Changing a minibinder against a HypC family chaperone

A lone histidine, able both to hydrogen bond and to stack against neighbours, marks the site on our target, a HypC/HybG/HupF family hydrogenase formation chaperone from a Hydrogenedentes bacterium. Structures and outcomes here are computed, so every verdict on binding is a prediction from a modelled interface, never a measurement.

The target: MCLAIPGKVIQIDESDPTLRMAKVQFAGVIKEISLALTPEVTEGMYVLVHAGMAINAVDEEEAERILEEFEEADMNMEIPPEEPSA

The starting binder, 94 residues long: DIVEYILDQIEEALEEVAEIDDDGDEEAKRKYRHLQNLYNFVELYSSGYVERYKKSYLRFYKMAEDFYKYFKDDGDVKEIIEKVRELLKKLLKQ

This is the structural model for those sequences.
């Protein structure tokens, strides 16, 4: 079973108006994520991400709860490679 | 498995577009991003998050239609989009 990982939207790329892409931060890794399914998302919001796409916006409280679970379990969801911090 | 077949088709299309991207073709770059989004959507569907995503699938359906309209001369893309639309229809009927 694959879990969706919450991430914080730090920048939205509007260079292609037919494709909204965002840089989303997960536990020290930044990935480019499609916002095609969540057009209401803005910078600073949290999103649940699976398969490279934001699937839901979540409030900060829910995101923090989910992230605490992942940190306690030390899980490697979505398999970002070992990443240097920015 | 229909999902695996669709993923294979999208991967082939992605490889073809990646081989063309040697002179900064904006159209090829846009096609690549659209194909990547379709791939990601089908993976999302296969992961079993269907019920959480029902509202969002309407937006992806519209994006897939825009992609089809933009690349209508490409027969491989047309078949991929039609199969993706069939998956979305099953999802929405539930």
């Amino acid at each position: 079973m694959c879990l969706a990982i919450p991430g914080k939207v730090i920048q939205i790329d509007e260079s292609d108006p037919t494709l909204r892409m965002a840089k989303v931060q997960f536990a020290g890794v930044i990935k480019e994520i499609s916002l095609a399914l969540t057009p209401e998302v803005t910078e600073g919001m949290y999103v649940l991400v699976h398969a490279g796409m934001a699937i839901n916006a979540v409030d900060e409280e829910e995101a923090e709860r989910i992230l605490e679970e992942f940190e306690e379990a030390d899980m490697n969801m979505e398999i970002p490679p070992e990443e240097p911090s920015a | 498995d229909i999902v695996e077949y669709i993923l294979d088709q999208i991967e082939e299309a992605l490889e073809e577009v990646a081989e063309i991207d040697d002179d900064g073709d904006e159209e090829a770059k846009r096609k690549y991003r659209h194909l990547q989004n379709l791939y990601n959507f089908v993976e999302l569907y296969s992961s079993g998050y269907v019920e959480r995503y029902k509202k969002s699938y309407l937006r992806f359906y519209k994006m897939a239609e825009d992609f089809y309209k933009y690349f209508k001369d490409d027969g491989d893309v047309k078949e991929i989009i039609e199969k993706v639309r069939e998956l979305l229809k099953k999802l929405l009927k539930q």

Each trial changes the binder and is judged against the current lead. At first that is the starting design, which the model cannot place on the target with confidence.

What happens when asparagine 37, in the second helix, goes to glutamate? Result: the variant is less likely to bind, by the model. Neither version settles on the target, so contacts offer no explanation.

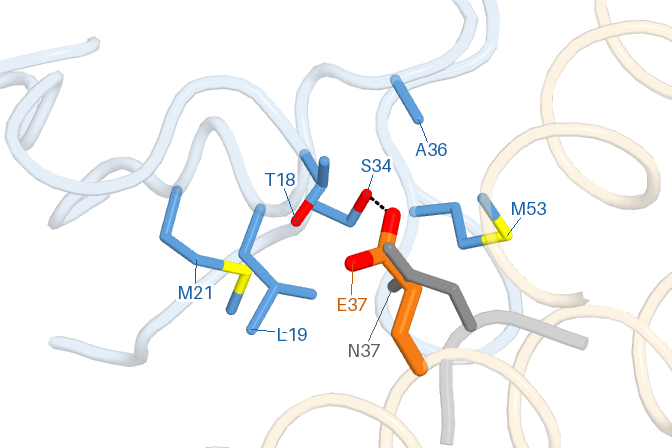
Asparagine 37 to glutamate near target Leu19, Ser34 and Met53, with the old side chain gray, the new orange and target residues blue. Throughout, dashed lines are the polar contacts of just the one model drawn; a bond that most other predictions lack is treated as absent in the text.

What about histidine 34 to alanine, leucine 44 to isoleucine, serine 47 to aspartate and tyrosine 49 to phenylalanine, none with a dependable contact yet? Result: the modelled interaction gets far stronger, and this becomes the current lead. Binder Ile44 rests against target His50, Ala51 and Met53, and Phe49 against target Ala4, His50 and Ile55. Binder Asp47 hydrogen bonds to the histidine, while Ala34 grazes target Leu19. Greasy packing beside a polar bond plausibly anchors the binder, though the changes share the credit.

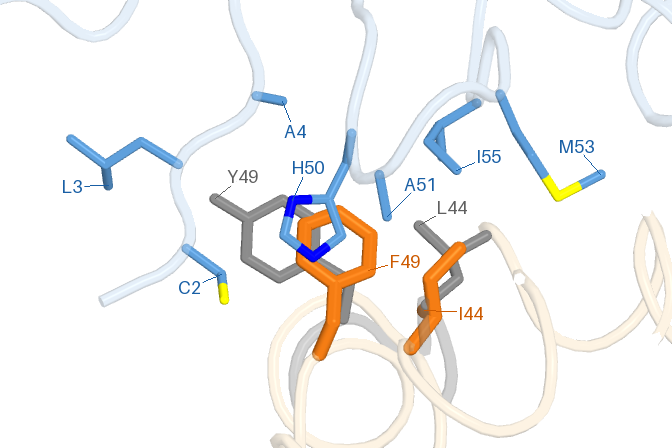
Leucine 44 to isoleucine and tyrosine 49 to phenylalanine, with target Ala4, His50, Met53 and Ile55.

How do phenylalanine 49 to isoleucine, tyrosine 53 to glutamine and phenylalanine 67 to tryptophan fare? The old rings meet, respectively, the target's His50 patch, its Ile55 and Asn56, and its Thr18, Leu19 and Ala36. Result: inferior by the score. The binder shifts, its Ile49 keeping only target His50, Trp67 only target Leu19, and Gln53 nothing steady. The original rings probably fit these surfaces better.

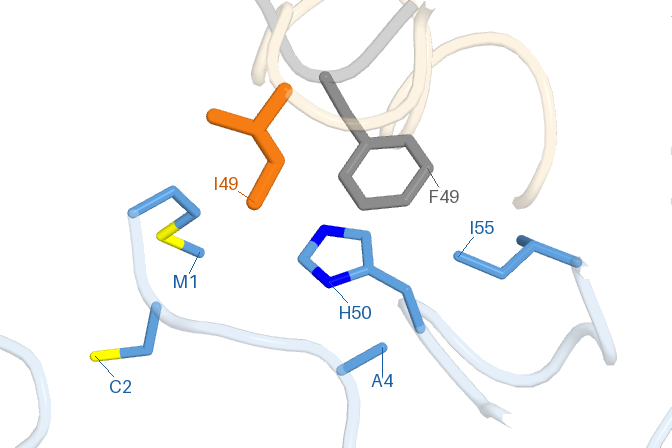
Phenylalanine 49 to isoleucine, with target Ala4, His50 and Ile55.

What of arginine 30 to tyrosine, alanine 34 to leucine, asparagine 37 to arginine and asparagine 40 to aspartate? The first two touch target Leu19, the arginine also pairing with target Asp16; the asparagines hydrogen bond to target Ser34 and the Ala51 backbone. Result: the set is predicted to be very damaging. No reliable placement remains, perhaps because several polar anchors are disturbed together.

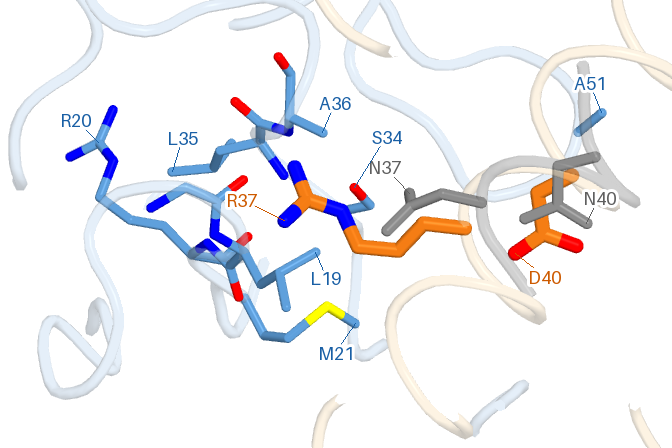
Asparagine 37 to arginine and asparagine 40 to aspartate, overlaid on the earlier pose near target Ser34 and Ala51.

Serine 56, in a loop, only brushes target Ile55. What if it goes to arginine? Result: the modelled interaction gets weaker. The arginine forms a salt bridge with target Glu40 and a hydrogen bond with target Asn56, but binder Arg59 loses target Leu37, and Arg30 target Leu19. Those losses may outweigh the gains.

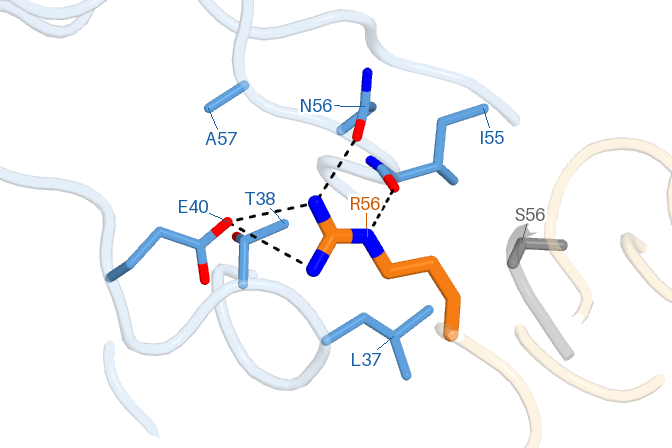
Serine 56 to arginine, with target Leu37, Glu40 and Asn56.

Where do arginine 30 to serine, arginine 33 to glutamine, arginine 52 to histidine and phenylalanine 60 to tyrosine take us? The first two pair with target Asp16 and Asp13, the third has no steady partner, and the ring touches target Leu37. Result: far less likely to bind, by the model. The binder has no convincing position; lost charge pairing may contribute.

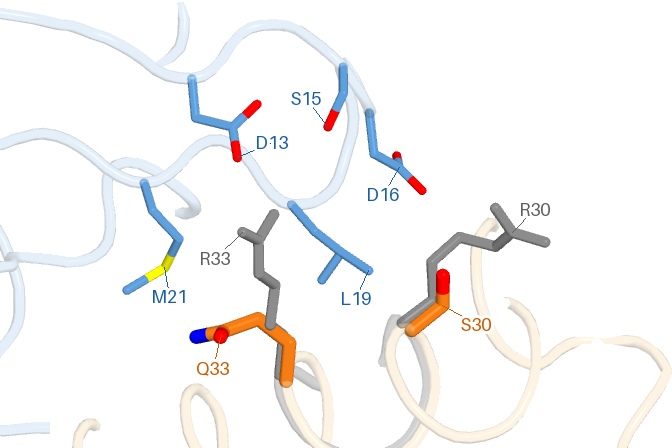
Arginine 30 to serine and arginine 33 to glutamine, overlaid on the earlier pose near target Asp13 and Asp16.

What if serine 56 to arginine returns, with glutamate 43 to isoleucine and methionine 63 to phenylalanine? The serine brushes target Ile55, the glutamate has no partner, and the methionine lies on target Ala36 and Leu37. Result: far superior by the score, and now the current lead. Binder Ile43 covers target Ala51, and Phe63 extends to target Met53. Binder Arg56 bonds to target Glu40, Asn56 and the Leu37 and Ile55 backbones. Since the arginine alone was unfavourable, the gain seems to need one or both hydrophobic changes.

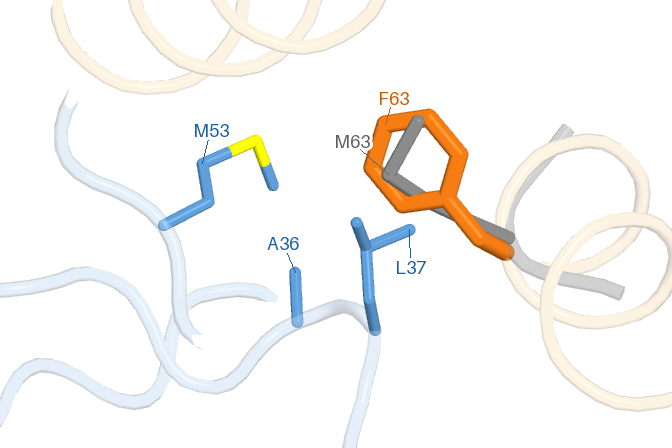
Methionine 63 to phenylalanine, with target Ala36, Leu37 and Met53.

Asparagine 37 hydrogen bonds to target Ser34 and leans on target Met53. Can serine take its place? Result: the modelled interaction gets much weaker. The binder cannot be placed confidently, suggesting that serine is too short for both jobs.

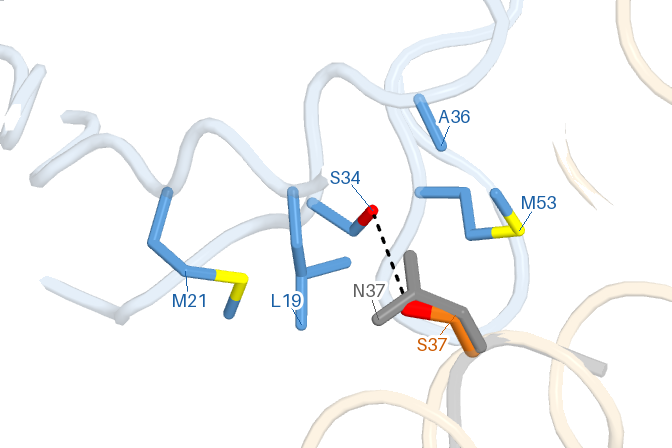
Asparagine 37 to serine, with target Ser34 and Met53.

How about arginine 33 to lysine, glutamine 36 to glutamate and phenylalanine 60 to leucine? They respectively skim target Leu19, skim Pro84 and press on Leu37. Result: much inferior by the score. Binder Lys33 meets target Leu19 and Met21, Leu60 keeps target Leu37, and Glu36 touches nothing steadily. Binder Phe67 and Tyr70 lose some contact, but that hardly explains so large a drop.

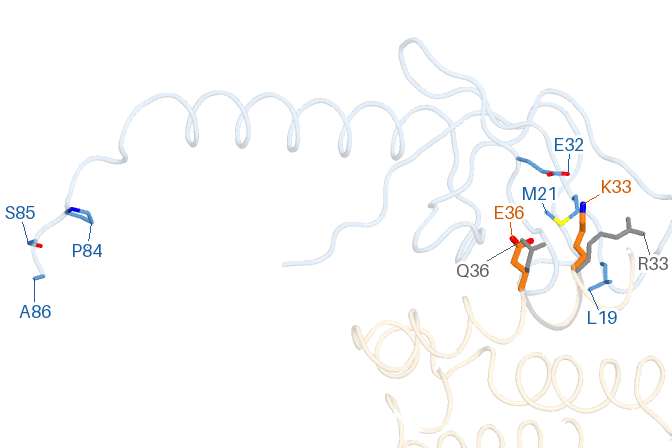
Arginine 33 to lysine and glutamine 36 to glutamate, with target Leu19, Met21 and Pro84.

What follows from leucine 14 to valine, tyrosine 32 to alanine, aspartate 47 to histidine and arginine 56 to tyrosine? Only the last two have contacts, with target His50 and around target Glu40. Result: less likely to bind, by the model. Binder His47 just grazes target Cys2 and His50, and Tyr56 merely rests on target Asn56. The missing hydrogen bonds and salt bridge are the likely cost.

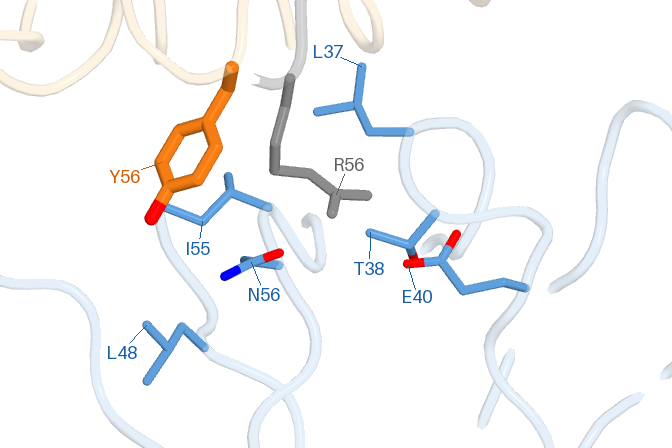
Arginine 56 to tyrosine, with target Leu37, Glu40 and Asn56.

Phenylalanine 49 now nestles among target Cys2, Leu3, Ala4, His50 and Ile55. What does glutamate do there? Result: the change is predicted to be severely damaging. No dependable pose survives, presumably because a charge replaces a ring in a largely nonpolar patch.

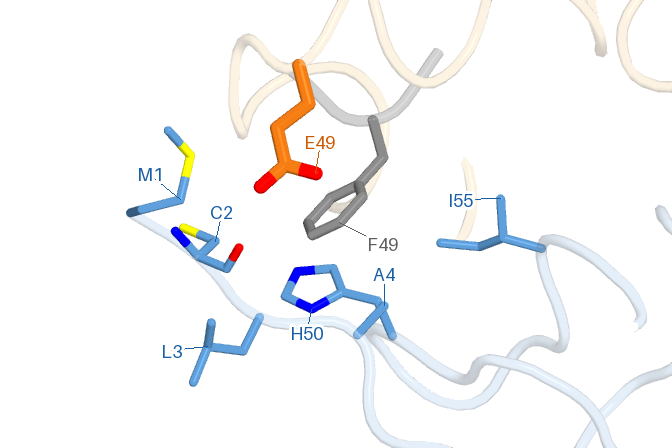
Phenylalanine 49 to glutamate, overlaid on the earlier pose near target Cys2, Leu3, His50 and Ile55.

And phenylalanine 49 to tryptophan, with alanine 34 to tyrosine and arginine 56 to lysine? The ring fills that patch, the alanine grazes target Leu19, and the arginine bonds around target Glu40. Result: the modelled interaction gets far weaker. Binder Trp49 misses target Cys2 and Leu3, and Lys56 keeps the salt bridge without the hydrogen bonds. Binder Tyr34 reaches target Thr18 and Leu19, which binder Phe67 loses. Any of these could contribute.

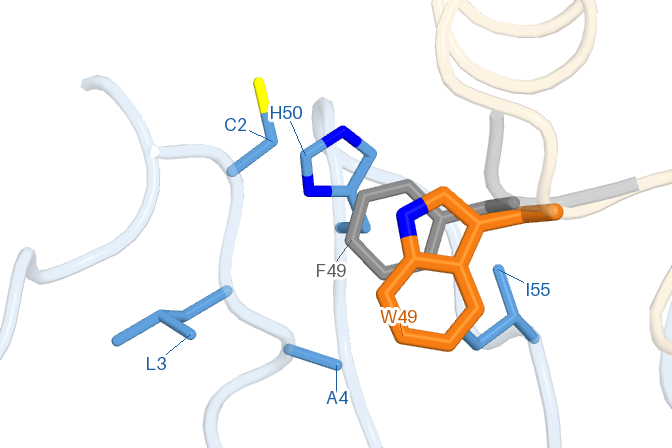
Phenylalanine 49 to tryptophan, with target Cys2, Leu3, Ala4 and His50.

What about leucine 14 to valine, asparagine 40 to aspartate and aspartate 47 to glutamate? The leucine has no contact; the others hydrogen bond to the target's Ala51 backbone and His50. Result: far inferior by the score, with no reliable placement. Aspartate lacks asparagine's hydrogen bond donor and glutamate may overreach, but neither is tested alone.

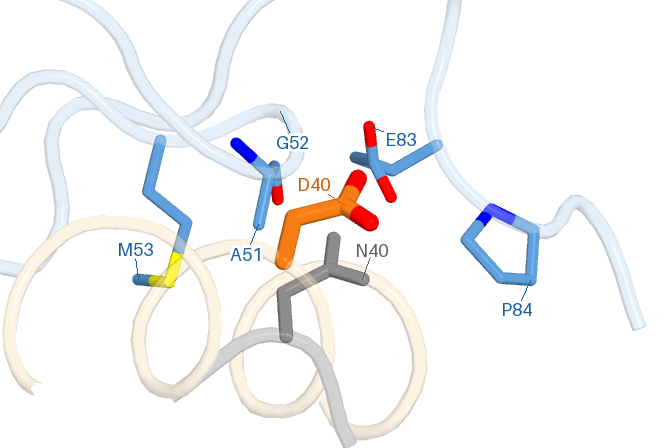
Asparagine 40 to aspartate, overlaid on the earlier pose near target Ala51 and Met53.

Lysine 78, in the fourth helix, has no steady target contact. What if it becomes valine? Result: the change is predicted to be advantageous and joins the current lead. The valine makes no contact either, although binder Tyr70 gains target Leu19. Any effect is presumably indirect.

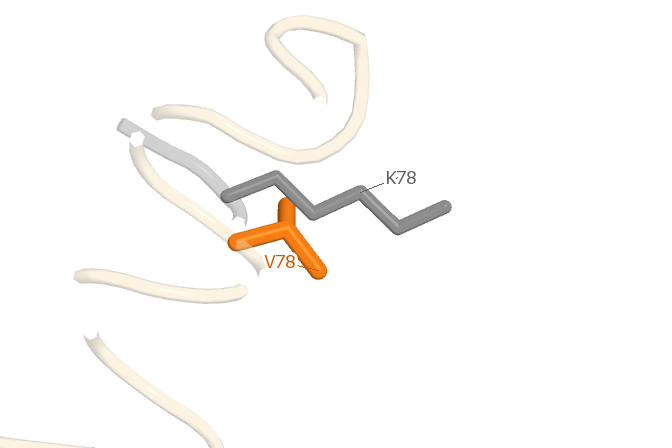
Lysine 78 to valine, with no target residue close enough to draw.

How does threonine fare in place of asparagine 37, the partner of target Ser34 and Met53? Result: much less likely to bind, by the model. Threonine only skims them, and binder Arg56 loses its salt bridge. As with serine, reach seems lacking.

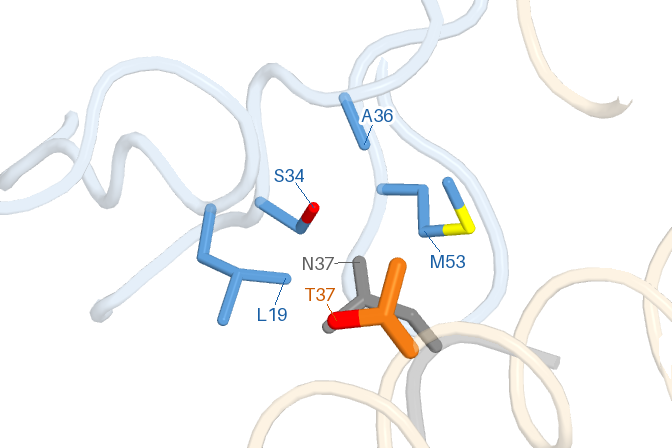
Asparagine 37 to threonine, with target Ser34, Ala36 and Met53.

What of glutamate 51 to lysine, leucine 58 to lysine and arginine 59 to tyrosine? Only the arginine has contacts, lying on target Pro39 and pairing with target Glu40. Result: the modelled interaction gets much weaker. The lysines find no partner, and binder Tyr59 rests on target Leu37 and Pro39. The lost salt bridge and thinner packing elsewhere may be responsible.

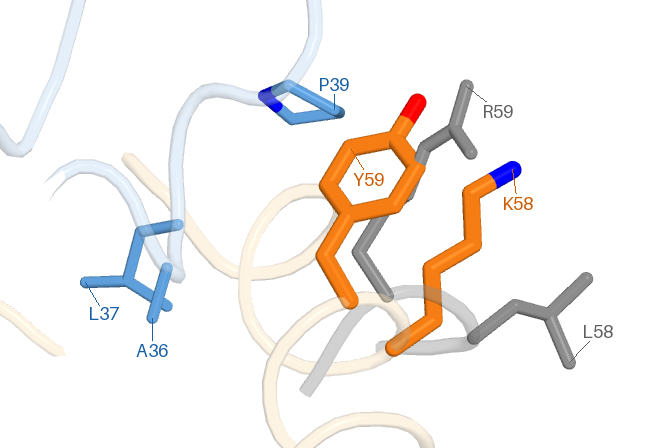
Arginine 59 to tyrosine and leucine 58 to lysine near target Leu37 and Pro39, with the old binder overlaid on the new pose.

What comes of asparagine 37 to glutamate, arginine 59 to histidine, phenylalanine 67 to serine and tyrosine 70 to phenylalanine? Their partners include target Ser34, Glu40, Leu19 and Asp16, respectively. Result: the combination is predicted to be highly damaging. Binder Glu37 still bonds to target Ser34 but leaves Met53, His59 forms no salt bridge, Ser67 touches nothing, and Phe70 cannot hydrogen bond to target Asp16. These losses probably add up.

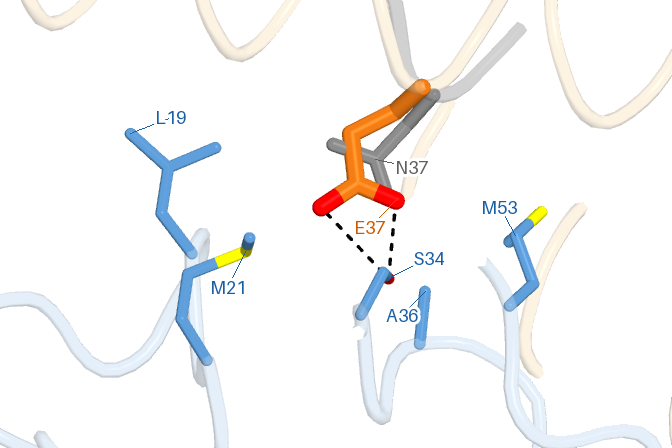
Asparagine 37 to glutamate, with target Ser34 and Met53.

Alanine 34 lightly touches target Leu19. What does arginine do here? Result: it is predicted to be tolerated, scoring about the same, and the current lead stands. It pairs with target Asp16 and bonds to Thr18, while binder Phe67 loses target Thr18, Leu19 and Ala36. The trade seems to cancel out.

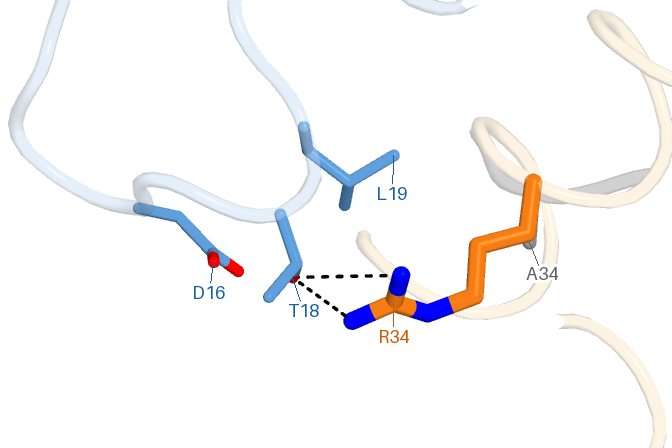
Alanine 34 to arginine, with target Asp16, Thr18 and Leu19.

The best design overall comes from the lysine 78 trial and carries Ala34, Ile43, Ile44, Asp47, Phe49, Arg56, Phe63 and Val78. It is far superior to the start by the score, with a confidently predicted interface.

Its sequence: DIVEYILDQIEEALEEVAEIDDDGDEEAKRKYRALQNLYNFVIIYSDGFVERYKKRYLRFYKFAEDFYKYFKDDGDVVEIIEKVRELLKKLLKQ

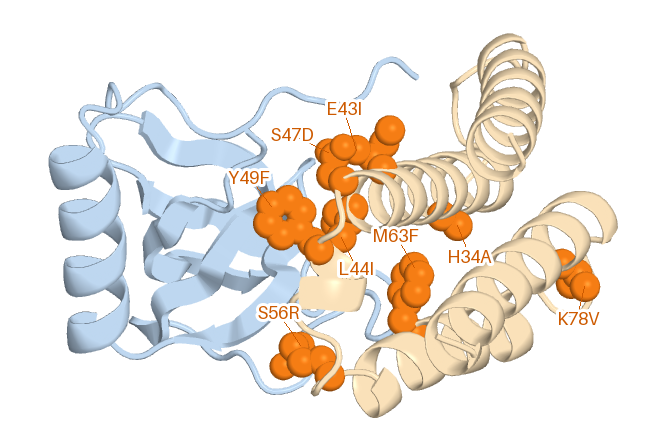
The final complex, target pale blue and binder pale orange, with side chains that differ from the start as orange spheres.

So what does this target want? The predictions favor hydrophobic cover around its His50, Ala51, Met53 and Ile55, supplied by binder Ile43, Ile44, Phe49 and Tyr53. Further rings, binder Phe60, Phe63, Phe67 and Tyr70, span target Leu37, Ala36 and Leu19. Among the polar groups, they favor binder Asn37 facing target Ser34, Asn40 facing the target's Ala51 backbone, and Asp47 facing target His50. Binder Arg56 and Arg59 suit target Glu40, though Arg56 appears in an improvement only alongside added packing.

The clearest things to avoid, each tested alone, are a negative charge at binder position 49 and a shorter side chain at 37. The predictions also caution against new salt bridges that come at the expense of existing packing.